A binder for this site on a yeast NADH dehydrogenase [ubiquinone] 1 beta subcomplex subunit 7 faces a largely helical surface where aromatic rings and leucines lie among charged and polar side chains. Covering the nonpolar groups also takes water from their polar neighbours, which then need other partners. The binder examined here is a minibinder of 73 residues that presents two helices to the site. All structures and binding outcomes are computed predictions, not measurements.

Target sequence: MAAEKYEFPPLPSQEELDTHDVPFVHRDNCAAPLIEYYKCLNKGTSFCSATKEEFFKCQYFALKERLANHQKQ

Starting binder sequence: LSRREREDLRDKRIIRKVTEGVATLKRIASGIALSNLSVEEKERLLEMVFKAWQKLFDIEEAARVRARRRRAA

Modelled complex:
Amino acid sequence: MAAEKYEFPPLPSQEELDTHDVPFVHRDNCAAPLIEYYKCLNKGTSFCSATKEEFFKCQYFALKERLANHQKQ
Amino acid sequence: LSRREREDLRDKRIIRKVTEGVATLKRIASGIALSNLSVEEKERLLEMVFKAWQKLFDIEEAARVRARRRRAA
Repeated sequence: MAAEKYEFPPLPSQEELDTHDVPFVHRDNCAAPLIEYYKCLNKGTSFCSATKEEFFKCQYFALKERLANHQKQ
Repeated sequence: LSRREREDLRDKRIIRKVTEGVATLKRIASGIALSNLSVEEKERLLEMVFKAWQKLFDIEEAARVRARRRRAA
């Protein structure tokens, strides 16, 4: 597969994490996309797949980055 | 306990069990990353772990959405 580059979004502030009730297990480099997904859900729409897919994409690349770091060590 | 309180306790228990499962999947992913497997095999196995993690997230999401809707009612 191609060596696709992915840049993690900026980390939310502690205030943003607390305001959106982000669970401790999800307070990682992908918390910003999760907040966007929670905002979509709070609008009452059933069509939040785009924000959910962005969250999963972020988590996928976080896993890939961890594997790459272990290969260098 | 009232019906609402029983439903809240049920969903809190589901979330707690899912959180334990996420921690277990993280440990499995670490074991795969540190193994002697080829990079290609590590990627294949980690993708399987990622898909399992996505299933756990969906279960957690459903419980959190139910609880959120009960508080808004």

Each mutant is made from the current lead, initially the starting binder, and compared with it.

The predicted outcome of A33I is a large gain in binding. In binder helix 1, Ala33 touches only target His70, whereas isoleucine lies against Arg66, Leu67 and His70 and forms a backbone hydrogen bond to His70. The larger, branched side chain probably fills space that a methyl group leaves open. Binder Ser30 and Lys42 also gain hydrogen bonds to target Arg66 and Gln71, respectively, although some packing elsewhere is lost. This mutant becomes the current lead.

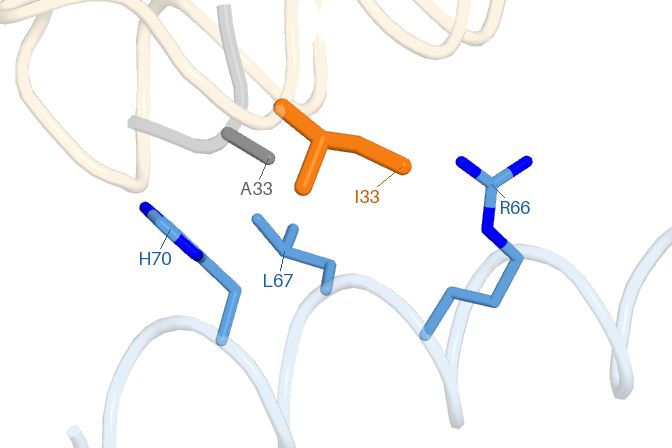
A33I beside target Arg66, Leu67 and His70, with the old side chain in gray, the new one in orange and target residues in blue. Throughout, dashed lines are the polar contacts of just the one model drawn; some don't hold up in repeat predictions, and the text doesn't count them.

The modelled interaction of the R71K mutant keeps about the strength of the current lead. Binder Arg71, near the end of helix 2, only grazes target Asn42, and lysine makes no steady contact. A charge-preserving exchange at the periphery appears to matter little, and it is not retained.

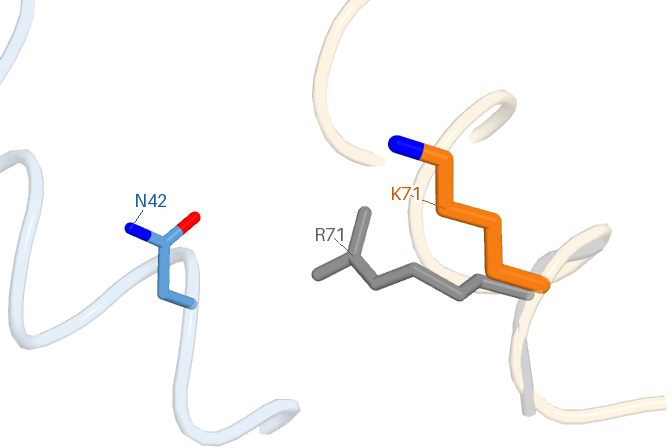
R71K beside target Asn42.

Prediction places D58E level with the current lead. Asp58 in binder helix 2 forms a salt bridge with target Lys52, while the longer glutamate merely brushes Lys52 and Phe56. The bridge may be dispensable, though packing gains and losses elsewhere complicate that reading. Asp58 stays.

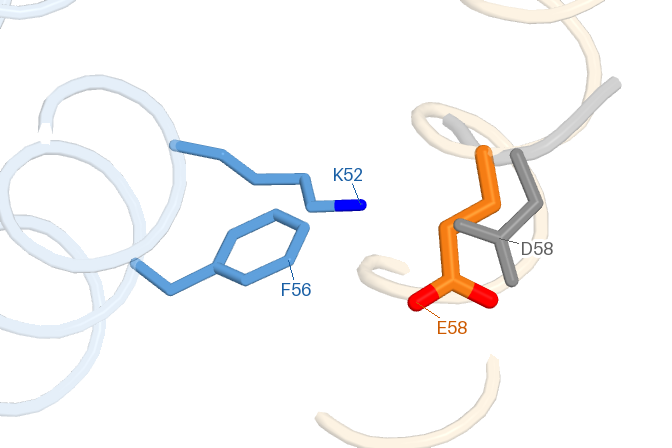
D58E with target Lys52 and Phe56.

F57L brings no real change in predicted binding. In binder helix 2, Phe57 contacts target His26, Leu34, Tyr37, Phe55 and Phe56. Leucine gives up His26 and Leu34, keeps the others and adds Lys52, which suggests that a smaller hydrophobic group can serve this aromatic patch. The lead keeps Phe57.

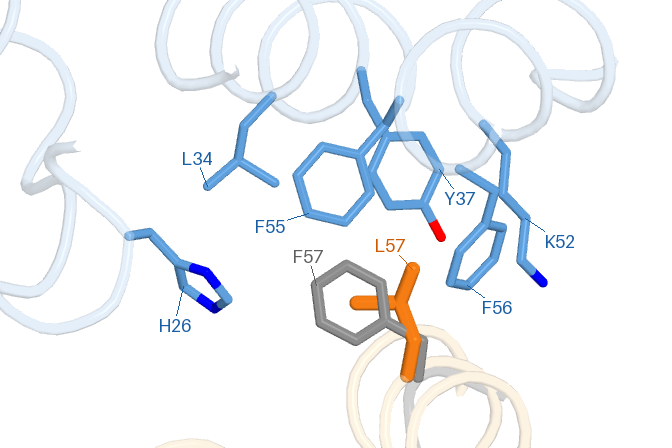
F57L among target His26, Leu34, Tyr37, Lys52, Phe55 and Phe56.

The F50N mutant is predicted to lose strength against the current lead. The ring of Phe50, in binder helix 2, rests on target Phe56, Gln59, Tyr60 and Leu63, but asparagine scarcely reaches this surface. Neighbouring binder Trp53 also loses its packing against target Phe55 and Phe56. A short, polar amide is probably poor cover for so broad and largely nonpolar a patch, and Phe50 is kept.

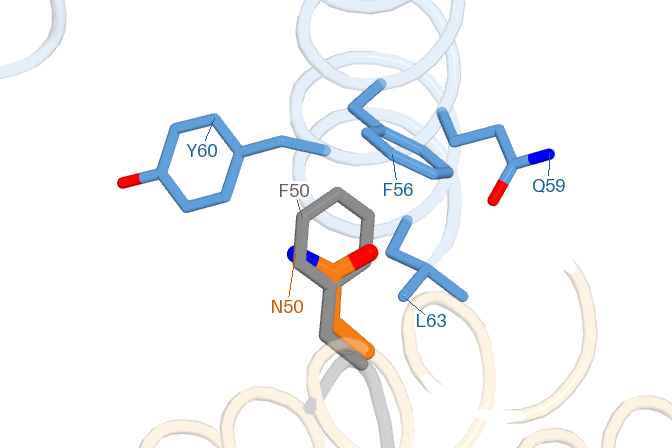
F50N with target Phe56, Gln59, Tyr60 and Leu63.

The computed ranking puts R64Q below the current lead. Arg64 in binder helix 2 hydrogen-bonds to target Tyr38 and lies along Tyr38 and Leu41, whereas glutamine makes only glancing contact with them. Arginine's long stem and polar tip seem to supply packing and hydrogen bonding at a distance glutamine cannot span. The substitution is dropped.

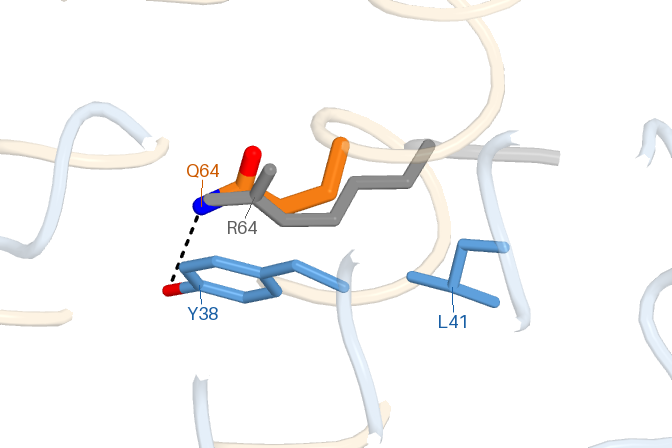
R64Q beside target Tyr38 and Leu41.

The expected outcome of E61R is a loss of binding. Glu61 in binder helix 2 pairs with target Lys52 and both hydrogen-bonds to and packs against Tyr37. Arginine contacts target Tyr37, Tyr38 and Leu41 and hydrogen-bonds to Tyr38, but the salt bridge is gone, and binder helix 1 loses contacts with the target loop at Pro23, Val25 and His26. Reversing the charge near a lysine plausibly shifts the binder's seating. Glu61 remains.

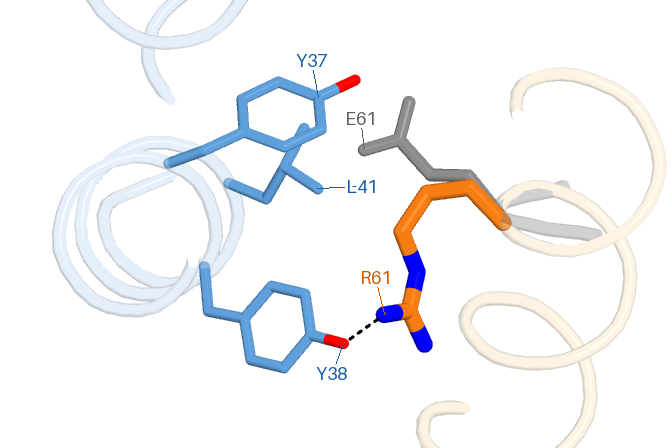
E61R with target Tyr37, Tyr38 and Leu41, the old binder overlaid on the new pose.

With I33M, the modelled interaction is weaker than that of the current lead. Methionine retains target Arg66 and the backbone hydrogen bond to His70, but trades packing against Leu67 and His70 for Leu63. The hydrogen bond from binder Lys42 to target Gln71 also disappears. A flexible, unbranched chain apparently fits less well than compact isoleucine, which is retained.

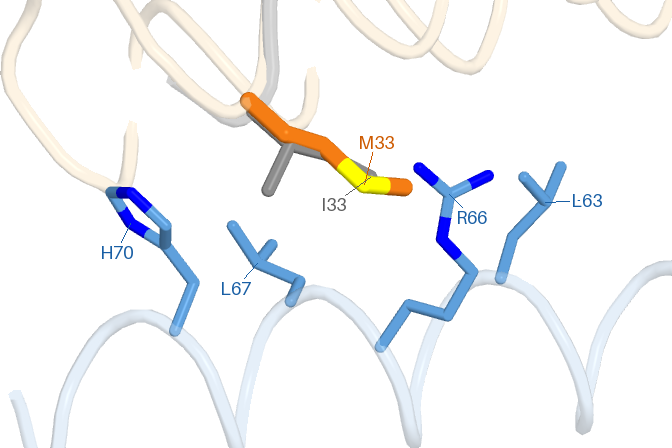
I33M with target Leu63, Arg66, Leu67 and His70.

Prediction ranks E60A below the current lead. Glu60 in binder helix 2 only skims target Tyr38, and alanine has no stable contact, so the direct contacts explain little. The cost may be indirect: amid other rearrangements, binder Glu61 loses its hydrogen bond to target Tyr37, and binder helix 1 loses packing against target Pro23 and His26. Glu60 is kept.

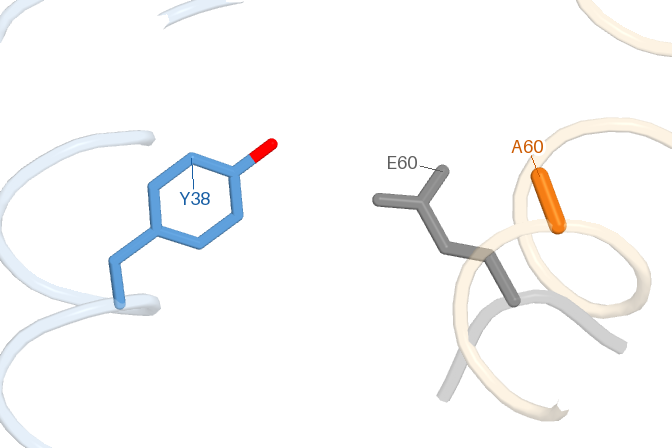
E60A beside target Tyr38.

Q54L leaves predicted binding essentially unchanged. At this position in binder helix 2, glutamine and leucine both lean on target Phe56, and no other contact changes. Greater hydrophobicity appears to add nothing here, and the lead is unaltered.

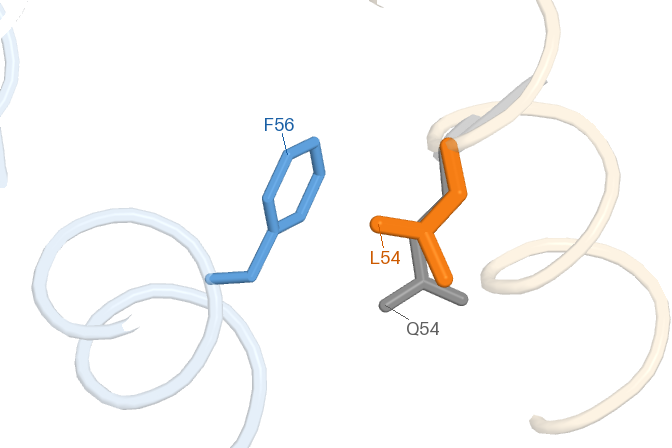
Q54L beside target Phe56.

The I33L mutant loses predicted strength relative to the current lead. Leucine still meets target Arg66 and Leu67, but it gives up both the packing and the backbone hydrogen bond at His70, and binder Lys42 again loses its bond to target Gln71. Because the two residues are isomers, shape is the likely cause, with isoleucine branching closer to the backbone. Ile33 stays.

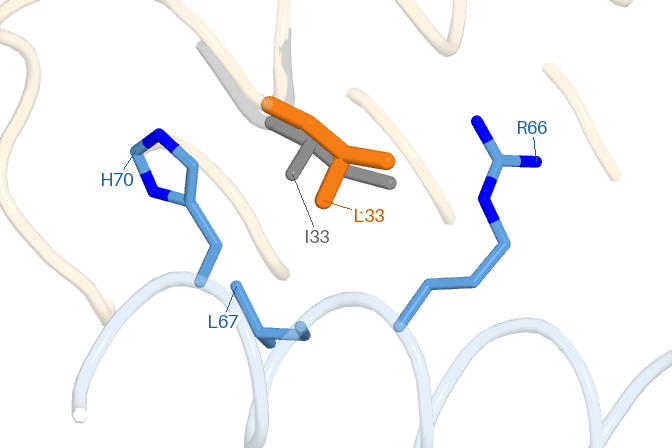
I33L with target Arg66, Leu67 and His70.

Computation places Q54M on a par with the current lead. Methionine contacts target Phe56 just as glutamine and leucine do, suggesting that side chains of this general size are interchangeable here. The binder keeps Gln54.

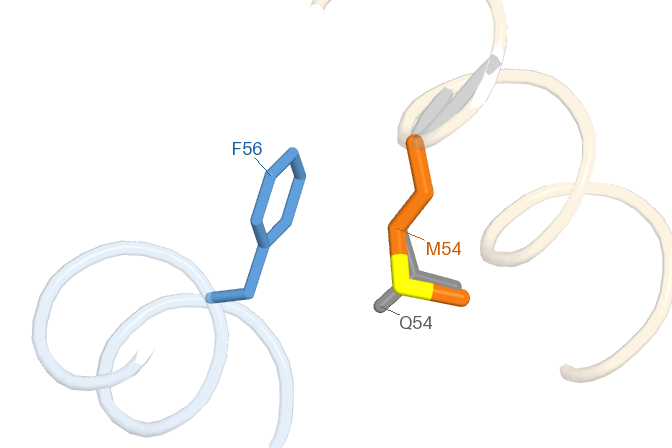
Q54M beside target Phe56.

The predicted result of E43D is weaker binding. In binder helix 2, both glutamate and aspartate form a salt bridge with target Lys64, and the other contact changes are gains. The contacts therefore do not explain the loss. The substitution is not carried forward.

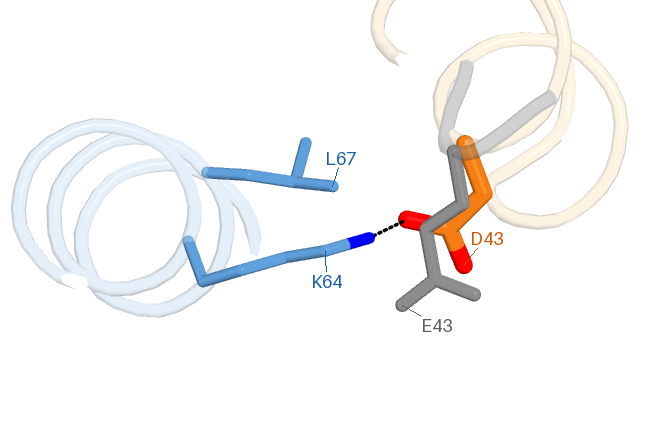
E43D with target Lys64 and Leu67.

The modelled interaction of the L46K mutant is far weaker than that of the current lead. Leu46 in binder helix 2 touches target Leu67 only lightly, and lysine actually packs more extensively, against Leu63 and Leu67. However, binder Glu43 loses its salt bridge to target Lys64, and binder Lys42 its hydrogen bond to target Gln71. A positive charge held against leucines probably carries a desolvation cost and disturbs these polar pairs. Leu46 is retained.

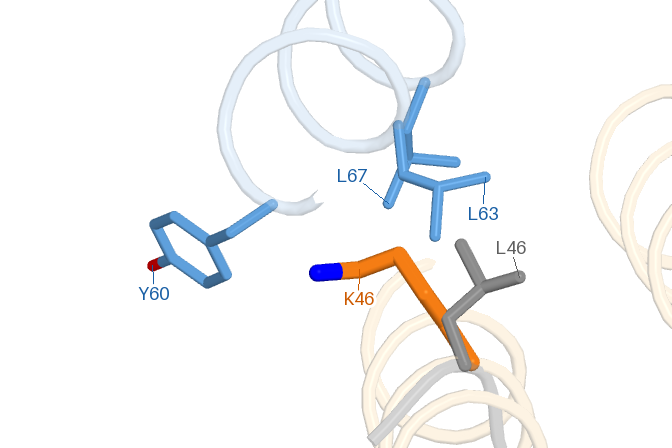
L46K with target Tyr60, Leu63 and Leu67.

Prediction places R68A above the current lead. Arg68, late in binder helix 2, contacts target Asn42 and Gly44 and hydrogen-bonds to the Asn42 backbone. Alanine keeps only the packing against Asn42, but binder Val65 now reaches target Gly44 and Thr45, and binder Trp53 reaches target His26. Removing the bulky side chain may let the helix settle against the target loop. The current lead becomes A33I+R68A.

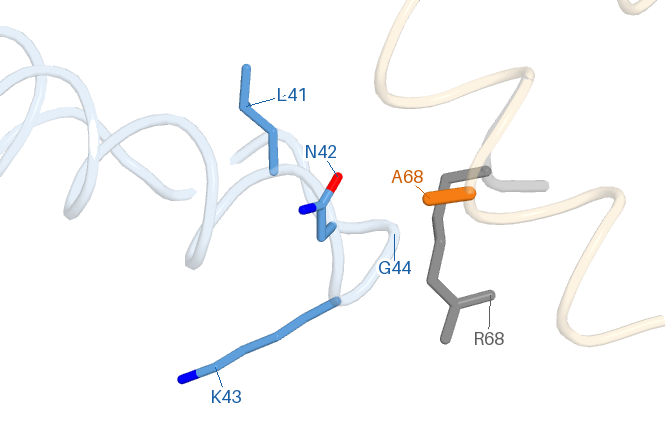
R68A with target Leu41, Asn42, Lys43 and Gly44.

The computed outcome of E43G is no real change in binding. Glycine forfeits the salt bridge to target Lys64, and binder Trp53 loses contact with target His26. The bridge thus seems unnecessary in this background. Aspartate keeps it yet fares worse in the earlier lead, so its presence alone does not account for the outcomes at this position. Glu43 stays.

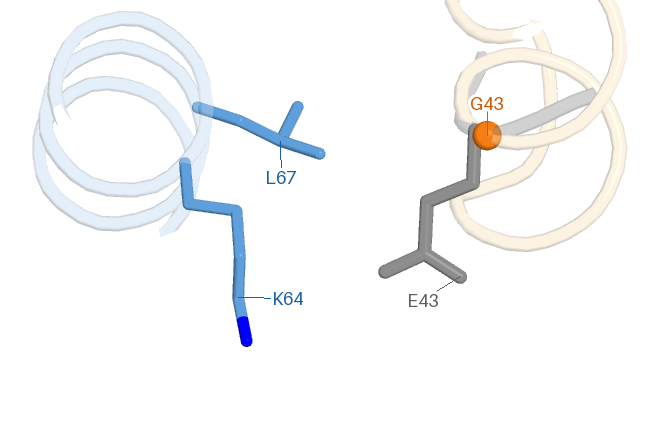
E43G with target Lys64 and Leu67.

The best design overall is A33I+R68A, which has a confidently modelled interface and is predicted to bind far better than the starting binder.

Final binder sequence: LSRREREDLRDKRIIRKVTEGVATLKRIASGIILSNLSVEEKERLLEMVFKAWQKLFDIEEAARVRAARRRAA

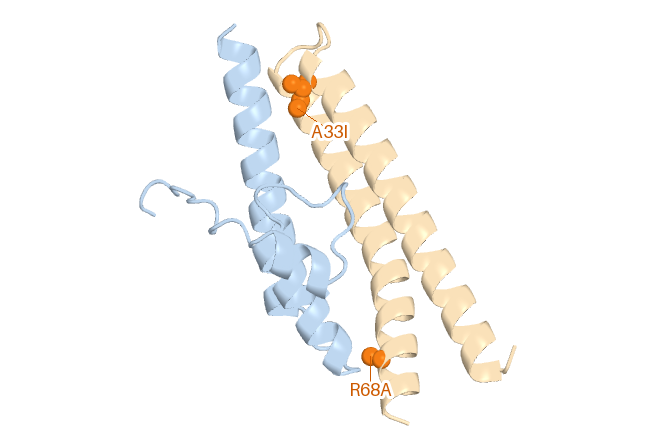
The whole final complex, with the target in pale blue, the binder in pale orange and the side chains of A33I+R68A as orange spheres.

The predictions favor a binder with a hydrophobic face closely matched to the target. Isoleucine at binder position 33 suits target Arg66, Leu67 and His70 better than alanine, leucine or methionine does. Along binder helix 2, they favor a nonpolar residue at 46 near target Leu67 and a large hydrophobic one at 50 over target Phe56, Tyr60 and Leu63. Binder Trp53, which is not varied, continues this face, and position 57 accepts phenylalanine or leucine.

Among the binder's polar residues, the predictions favor Glu61 facing target Tyr37 and Lys52, with Glu60 and Arg64 near target Tyr38. A small side chain is preferred at binder position 68, beside target Asn42, while binder positions 54, 58 and 71 tolerate the substitutions tried. The changes to avoid are lysine at 46 above all, then a small polar residue at 50, charge reversal at 61, shortening at 60 or 64, and aspartate at 43.